Engineer: The target is a DUF4440 domain-containing protein from Cytophagales: MRHLLCLIVLLALAQSSMAQTAADRQEVLGILKRQNNDWNAGRVEQFMVGYWPSDSLTFVGKAGITYGYAATLANYKKRYPDRASMGTLAFTILKVDFPGPNVAYVIGKWHLTRPQIGDVGGHFTLLWRKINGRWLIVSDHSS

The starting binder is an antibody Fv: VH: QITLKESGPTLVKPTQTLTLTCTFSGFSLTTIVVGVSWIRQPPGKALEWLALIDYDGSTDNNPSLKSRLTVTKDTSKNQVVLTMTNMDPVDTATYYCARTYYGYYFDYWGQGTLVTVSS VL: DIQMTQSPSSLSTSVGDRVTITCRASQGIYFFVAWYQQKPGKAPKLLIYEASKLQSGVASRFSGSGSGTDFTFTISSLQPEDVATYFCQQNIDYPLTFGQGTKLEIK

Co-folded model of the target and the binder:
Amino acid sequence: MRHLLCLIVLLALAQSSMAQTAADRQEVLGILKRQNNDWNAGRVEQFMVGYWPSDSLTFVGKAGITYGYAATLANYKKRYPDRASMGTLAFTILKVDFPGPNVAYVIGKWHLTRPQIGDVGGHFTLLWRKINGRWLIVSDHSS
Amino acid sequence: QITLKESGPTLVKPTQTLTLTCTFSGFSLTTIVVGVSWIRQPPGKALEWLALIDYDGSTDNNPSLKSRLTVTKDTSKNQVVLTMTNMDPVDTATYYCARTYYGYYFDYWGQGTLVTVSS
Amino acid sequence: DIQMTQSPSSLSTSVGDRVTITCRASQGIYFFVAWYQQKPGKAPKLLIYEASKLQSGVASRFSGSGSGTDFTFTISSLQPEDVATYFCQQNIDYPLTFGQGTKLEIK
Repeated sequence: MRHLLCLIVLLALAQSSMAQTAADRQEVLGILKRQNNDWNAGRVEQFMVGYWPSDSLTFVGKAGITYGYAATLANYKKRYPDRASMGTLAFTILKVDFPGPNVAYVIGKWHLTRPQIGDVGGHFTLLWRKINGRWLIVSDHSS
Repeated sequence: QITLKESGPTLVKPTQTLTLTCTFSGFSLTTIVVGVSWIRQPPGKALEWLALIDYDGSTDNNPSLKSRLTVTKDTSKNQVVLTMTNMDPVDTATYYCARTYYGYYFDYWGQGTLVTVSS
Repeated sequence: DIQMTQSPSSLSTSVGDRVTITCRASQGIYFFVAWYQQKPGKAPKLLIYEASKLQSGVASRFSGSGSGTDFTFTISSLQPEDVATYFCQQNIDYPLTFGQGTKLEIK
């Protein structure tokens, strides 16, 4: 009797935890999909909405580290000033981990199809935090 | 308190250009999560998203209407202007402006203005 | 373009009944759905955003659920003031698109 009740409670707790992780995974993947669509519509400002709007945001790229949301947005606008340079973005998500209930870690690839000036691509890693009920990218390392 | 209001002509002849102004208060188009959209609704029919404009003046237009649409803003006057060329009777609708908020949903709407296109 | 198909197109029920309206997206849209109420002669009002989140000031009898392609809007106990047309809307990709609407009436 008591062992069966313990087993039923453990199974319910495991099912609840799996449901929460599945929901969080769908939220993170959905945000990335919308970022992809915003880029392909030429809307860099909306692409940035997935990022933490804080001076503490970090972005590590080829030229080194950038601190803050405003500077990161300015760098995107400078590097991709028109539709030809933005190209058509595709993400390939390689890994999505949840090291904690409010922390996510994503590894993926990015590719820009740019018929007029040549394709570029690379990999990224993203550290996410759930802040005020919303998943946000707090650190981005892209190569 | 956030408000939006549409103004402009209520009767337009076929082939003419429609110009509508959205005047808003209680927010500014300087916040990166906030924009203004134009949406229309033909009598008794579904809503159709037309265009949006954000804080830096970037726009996105419904491709089904191609280059017929131009949206501009005057942030000092809290105004957004829709211009729609070559009007046709099928464009008869109530035209709304709405605040576009985080995630592209419309959390505040103007009352709407009915625009009738007829000879 | 992502098409949003609502069902039913209209329904008539009694005060106190549970009302269910569905919306199907033509492709996966994750949780990027909003629901609007439009009373006759009025502008739409946002009720639900991100599939299941209740907008501030909206009565708790309204709820939403679903993910992927299939979404449900529910009124737990119909009130006389709920007579309206209800629309779903996707916001994952451009152009932003709406369902054709569901007209709700009281018997």

How does it sit?

Analyst: The complexes here are computer models, so every structure and binding outcome is predicted, not measured. H: and L: mark the binder's heavy and light chains, each numbered sequentially rather than by an antibody scheme. Unprefixed residues are the target's.

L:Tyr30, L:Phe31, L:Phe32 and L:Ile92 lie along the helical stretch from Gln26 to Asn37. In CDR-H3, H:Tyr104 rests against Arg34 and hydrogen-bonds to Asp38, while H:Tyr102 meets Val49 and Arg134. CDR-H2 faces Arg43 and Glu45.

Engineer: Suppose someone swaps in H:Y55W/H:Y104R. Is that an upgrade for binding?

Analyst: No, a predicted downgrade. The tryptophan in CDR-H2 adds contact with Val49, but H:Arg104 gives up the tyrosine's contacts with Asp38 and Gln46 and puts positive charge beside Arg34. Repulsion and the lost hydrogen bond are plausible costs.

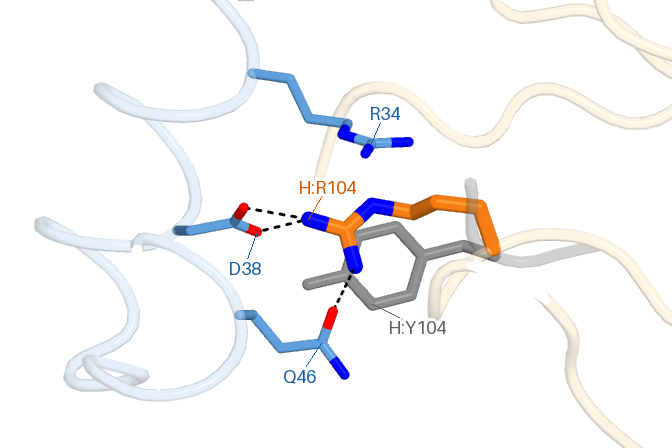
H:Y104R is shown with Arg34, Asp38 and Gln46, the old side chain in gray, the new in orange and target residues in blue. The close-ups each come from a single predicted structure, whose polar contacts are dashed; some don't hold up in repeat predictions, and the text doesn't count them.

Engineer: Would you expect H:Y55W alone to loosen the binder's hold?

Analyst: No, the modelled hold is about unchanged. The larger ring keeps Glu45 and reaches Val49 without evident benefit. That points to H:Y104R as the harmful half of the previous pair.

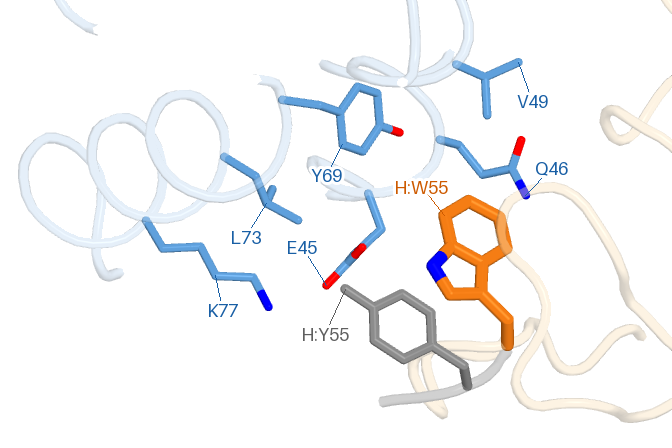
H:Y55W is shown with Glu45, Val49 and Tyr69.

Engineer: So if I introduce L:F32Q/L:D93N, does binding go down?

Analyst: Yes, predicted binding drops sharply. In the parent sequence, L:Phe32 in CDR-L1 covers Gly30, Ile31 and Arg34, and L:Asp93 in CDR-L3 touches Asn37. This design cannot be placed reliably, so its contacts are unknown. Polar glutamine may be a poor substitute for a ring lying against a helix.

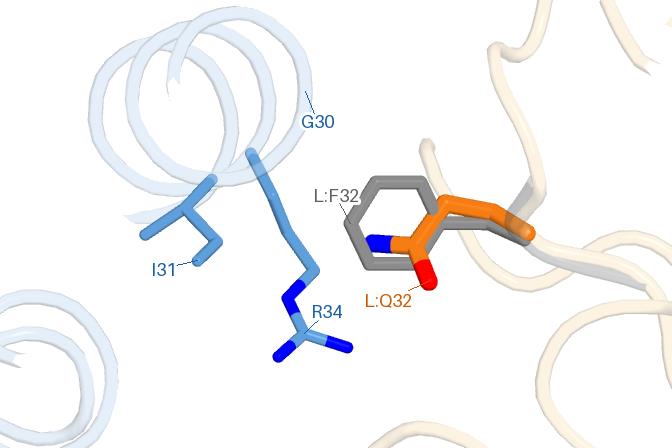
L:F32Q is laid onto the parent's pose beside Gly30, Ile31 and Arg34.

Engineer: Does the H:Y104V/L:K53N design still hold on as well as the parent sequence?

Analyst: No, it is predicted to hold far less well. Valine still touches Arg34 but loses Asp38 and Gln46. In CDR-L2, L:Asn53 removes a positive charge near Arg134 yet makes no lasting contact. Losing the tyrosine's reach and hydroxyl seems the likelier cause.

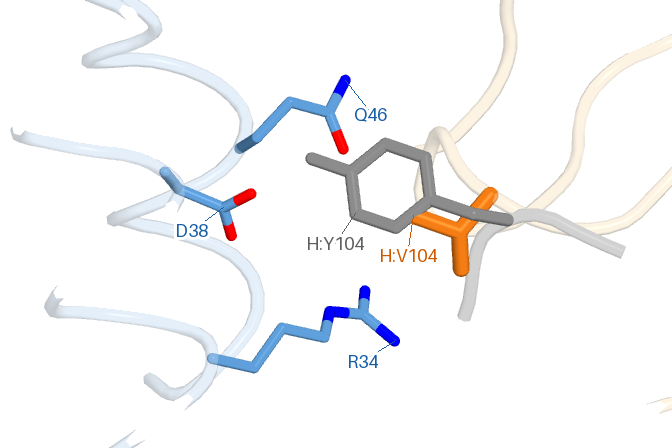
H:Y104V is shown with Arg34, Asp38 and Gln46.

Engineer: Does H:I32L/L:Y30R hold the target more tightly?

Analyst: Seemingly not; its computed grip loosens greatly. H:Ile32 in CDR-H1 normally meets Tyr69, and L:Tyr30 spans Gln26, Leu29, Gly30 and Lys33. Arginine near Lys33 could be repelled, but there is no dependable arrangement of this complex to check that against.

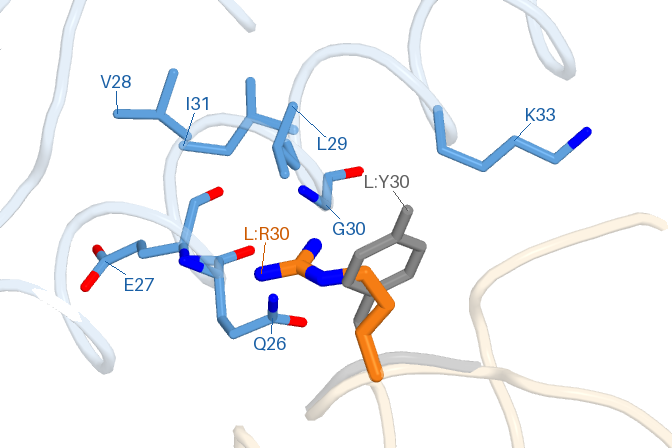
L:Y30R is laid onto the parent's pose near Gln26, Leu29, Gly30 and Lys33.

Engineer: What happens to binding with H:D56R/H:G103E?

Analyst: It likely goes down, by the prediction. H:Arg56 trades aspartate's salt bridge to Lys77 for one to Glu45, leaving like charges together at Lys77. H:Glu103 bridges to Arg34 and Arg134, where glycine has no stable contact. These gains leave the decline poorly explained, though burying charges can cost more than salt bridges repay.

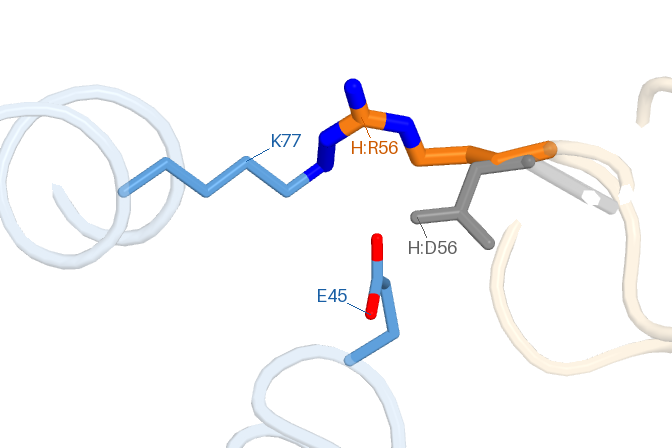
H:D56R is shown with Glu45 and Lys77.

Engineer: Would swapping in H:Y102D/L:N91D be an upgrade?

Analyst: No, a large predicted downgrade. It removes the ring lying against Val49 and Arg134, and adds a charge where L:Asn91 only grazes Arg34. The resulting geometry is too uncertain to show which mutation is responsible.

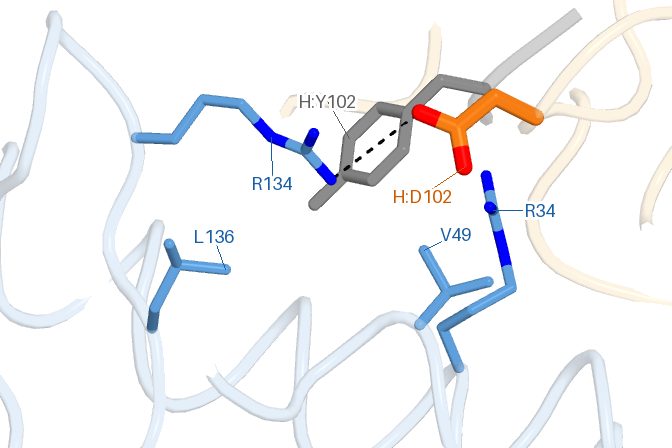
H:Y102D is shown with Arg34, Val49, Arg134 and Leu136.

Engineer: Would you expect H:L52H/L:D93N to loosen the hold?

Analyst: Yes, it loosens in the model. H:Leu52 leans on Arg43, whereas histidine merely brushes Gln46, and a new salt bridge from H:Asp60 to Arg43 apparently does not compensate. L:Asn93 keeps the Asn37 contact, though its lost charge could matter too.

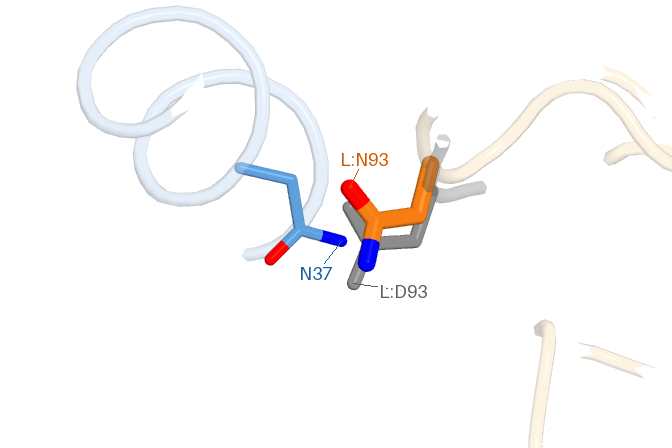
L:D93N is shown beside Asn37.

Engineer: If I introduce H:D56T/L:I92F, does binding go down?

Analyst: No, predicted binding goes up, and this becomes the parent sequence. Threonine stays against Glu45 without aspartate's repelling charge, though the Lys77 bridge goes. L:Phe92 loses a backbone hydrogen bond to Asn37 but offers a broad ring to the long side chains of Lys33 and Arg34. Either mutation could supply the gain. Meanwhile, Arg43 switches its salt bridge from H:Asp54 to H:Asp60, and H:Tyr105 gains a hydrogen bond to Arg134.

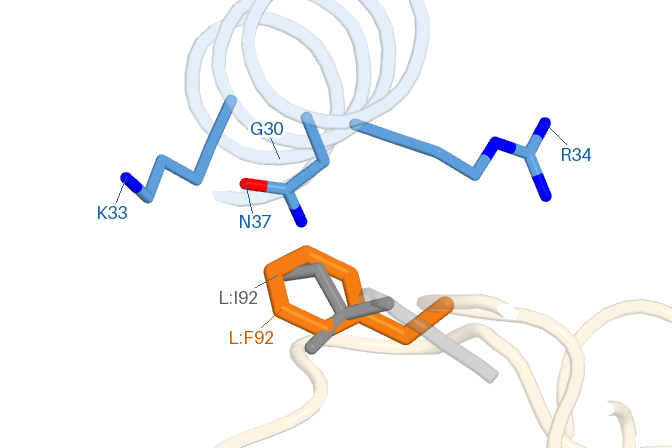
L:I92F is shown with Lys33, Arg34 and Asn37.

Engineer: With L:N91E added, does it still hold on as well?

Analyst: Yes, and even better by prediction, so the mutation joins the parent sequence. Just before the change, L:Asn91 hydrogen-bonds to Arg34 through both backbone and side chain; glutamate keeps only the backbone bond. Nearby, L:Asp93 gains a salt bridge to Arg43 while approaching the like-charged Asp38. That bridge, or extra negative charge near Arg34, may help, but the contacts do not settle it.

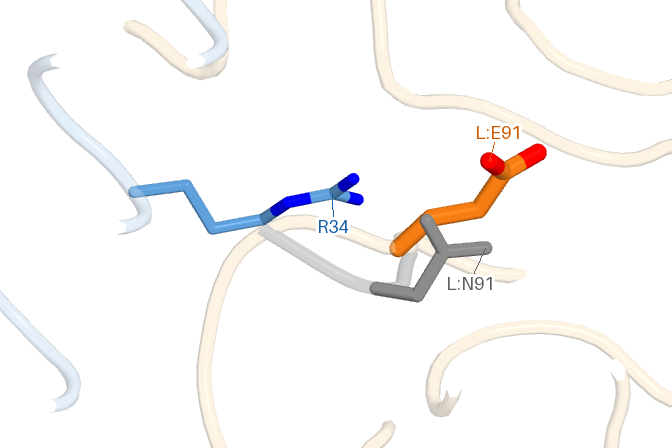
L:N91E is shown beside Arg34.

Engineer: Does H:Y55W/H:Y104E grip more tightly?

Analyst: Seemingly not; its modelled grip loosens. Tryptophan settles against Val49 and Tyr69, where H:Tyr55 now only skims the target. H:Glu104 bridges to Arg34 and Arg134, but the Asp38 hydrogen bond disappears, as does the one from H:Tyr105 to Arg134. Complementary charge apparently cannot replace this tyrosine.

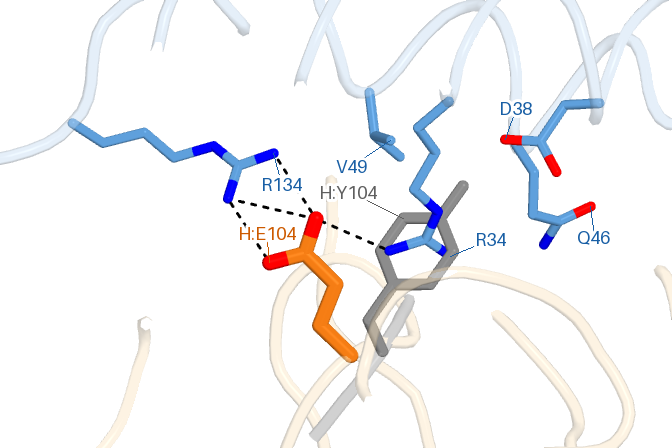
H:Y104E is shown with Arg34, Asp38 and Arg134.

Engineer: What happens to binding with H:T30S/H:Y102G?

Analyst: It is expected to stay put, so the parent sequence stands. Neither H:Thr30 nor its replacement steadily engages the target. H:Gly102 gives up Val49 and Arg134 but makes a backbone hydrogen bond to Gln46. The ring appears dispensable, so its loss alone probably does not explain the H:Y102D/L:N91D result.

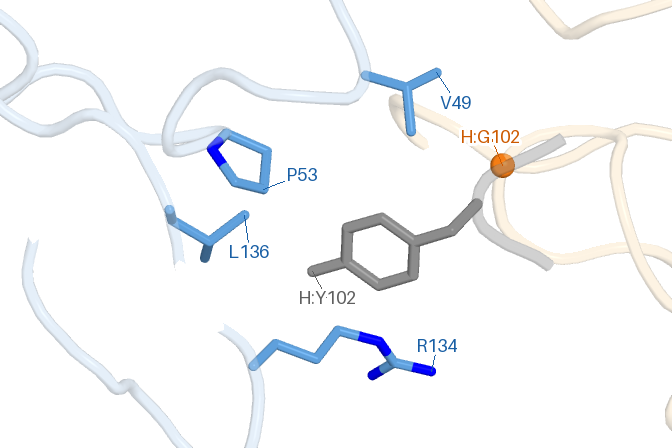
H:Y102G is shown with Val49, Pro53, Arg134 and Leu136.

Engineer: Suppose someone swaps in H:Y55W/H:Y102W. Is that an upgrade?

Analyst: No, more of a wash in the predictions, and neither is kept. H:Trp55 meets Glu45 and Tyr69, while H:Trp102 adds Pro53 and Leu136 to the tyrosine's contacts. Touching more of the target brings no clear benefit here.

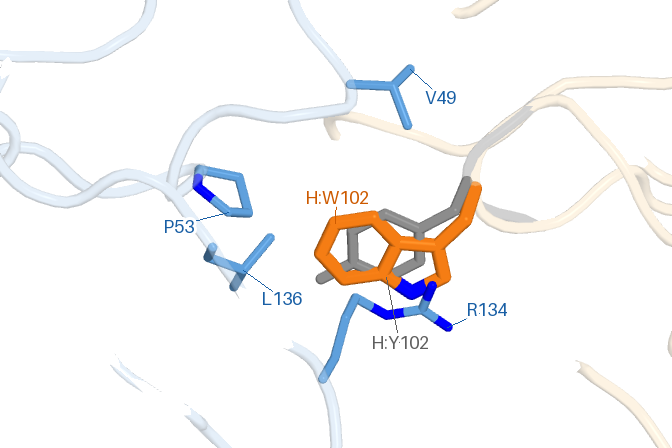
H:Y102W is shown with Val49, Pro53, Arg134 and Leu136.

Engineer: Would you expect H:G103N/L:Y30F to loosen the hold?

Analyst: No, the computed hold is much the same, and the parent sequence stays. Asparagine reaches Val49, where glycine only grazes Gln46. L:Phe30 preserves contact with Leu29, Gly30 and Lys33, suggesting that the ring matters more there than the hydroxyl.

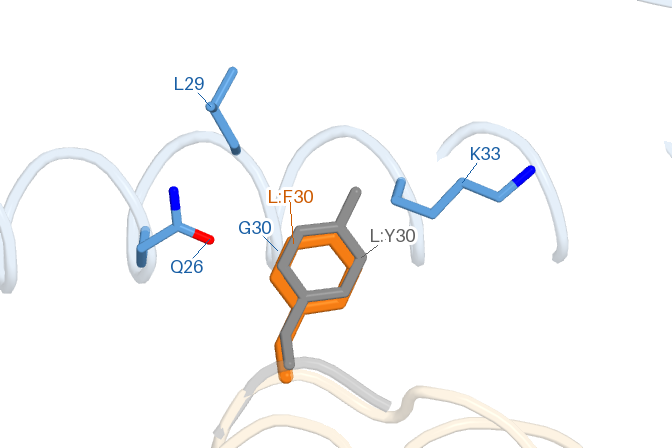
L:Y30F is shown with Gln26, Leu29, Gly30 and Lys33.

Engineer: So if I introduce H:Y104M/L:Y94V, does binding go down?

Analyst: Yes, it drops steeply in the prediction. Methionine keeps Arg34 but loses the hydrogen bond to Asp38. In CDR-L3, valine keeps Arg43 but loses the bond to Gln46. Both replacements remove a ring and its hydroxyl, and both may contribute.

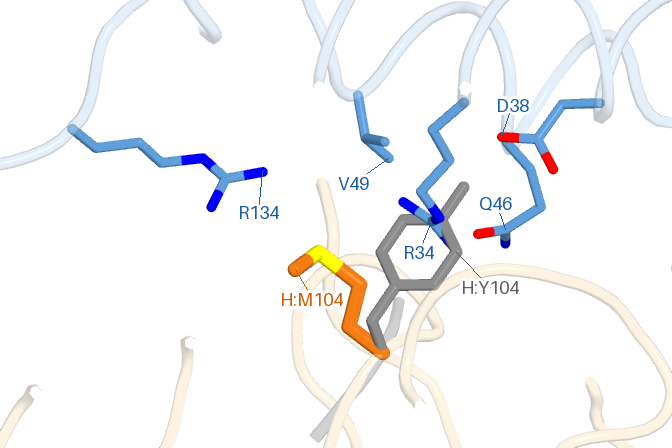
H:Y104M is shown with Arg34, Asp38 and Gln46.

Engineer: Does H:D54L/L:F31V still hold on as well as the parent sequence?

Analyst: Yes, and it is predicted to hold even better, so both mutations are kept. Leucine removes a negative charge beside Glu45 and nestles against Glu45 and Gln46, while H:Thr56 takes over from H:Ser58 in hydrogen-bonding to Glu45. L:Val31 retains phenylalanine's Glu27 contact and adds Gln26. Relief of repulsion is a plausible reason, although neither mutation is seen alone.

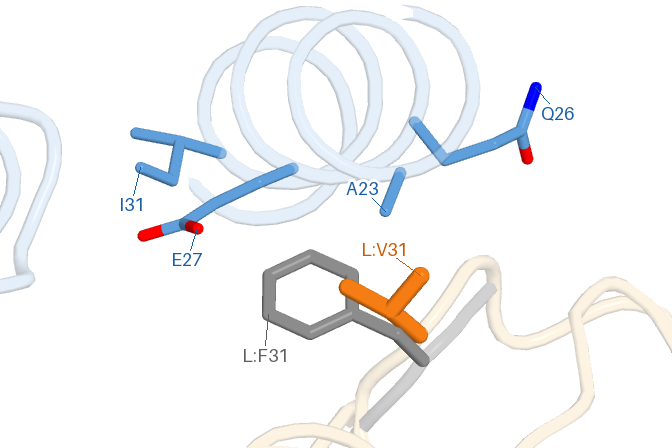
L:F31V is shown with Ala23, Gln26, Glu27 and Ile31.

Engineer: Which design comes out best overall?

Analyst: The one carrying H:D54L/H:D56T/L:F31V/L:N91E/L:I92F. Its predicted binding is far better than the start's, and its interface is modelled with confidence: VH: QITLKESGPTLVKPTQTLTLTCTFSGFSLTTIVVGVSWIRQPPGKALEWLALILYTGSTDNNPSLKSRLTVTKDTSKNQVVLTMTNMDPVDTATYYCARTYYGYYFDYWGQGTLVTVSS VL: DIQMTQSPSSLSTSVGDRVTITCRASQGIYVFVAWYQQKPGKAPKLLIYEASKLQSGVASRFSGSGSGTDFTFTISSLQPEDVATYFCQQEFDYPLTFGQGTKLEIK

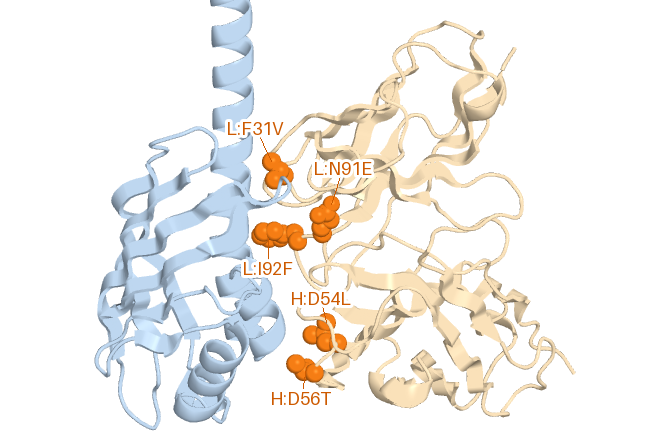
The whole final complex is shown with the target in pale blue, the binder in pale orange and side chains that differ from the start as orange spheres.

Engineer: What does this target want from a binder?

Analyst: The predictions favor aromatic side chains along the Gln26 to Arg34 helix, supplied by L:Tyr30, L:Phe32 and L:Phe92, with phenylalanine also acceptable at the first. They favor tyrosines that combine surface contact with a hydrogen bond: H:Tyr104 to Asp38 above all, and probably L:Tyr94 to Gln46. Near Glu45 they prefer uncharged residues such as H:Leu54 and H:Thr56, while L:Glu91 suits the neighborhood of Arg34. Acidic partners also meet the loop residue Arg43 and the strand residue Arg134.

There is latitude at H:Tyr55, which tolerates tryptophan, and at H:Tyr102, which tolerates glycine or tryptophan. The predictions argue against replacing H:Tyr104, exchanging L:Tyr30 or L:Phe32 for flexible polar side chains, or assuming that extra salt bridges will help. Since most mutations come in pairs, most of these single-position preferences remain inferences.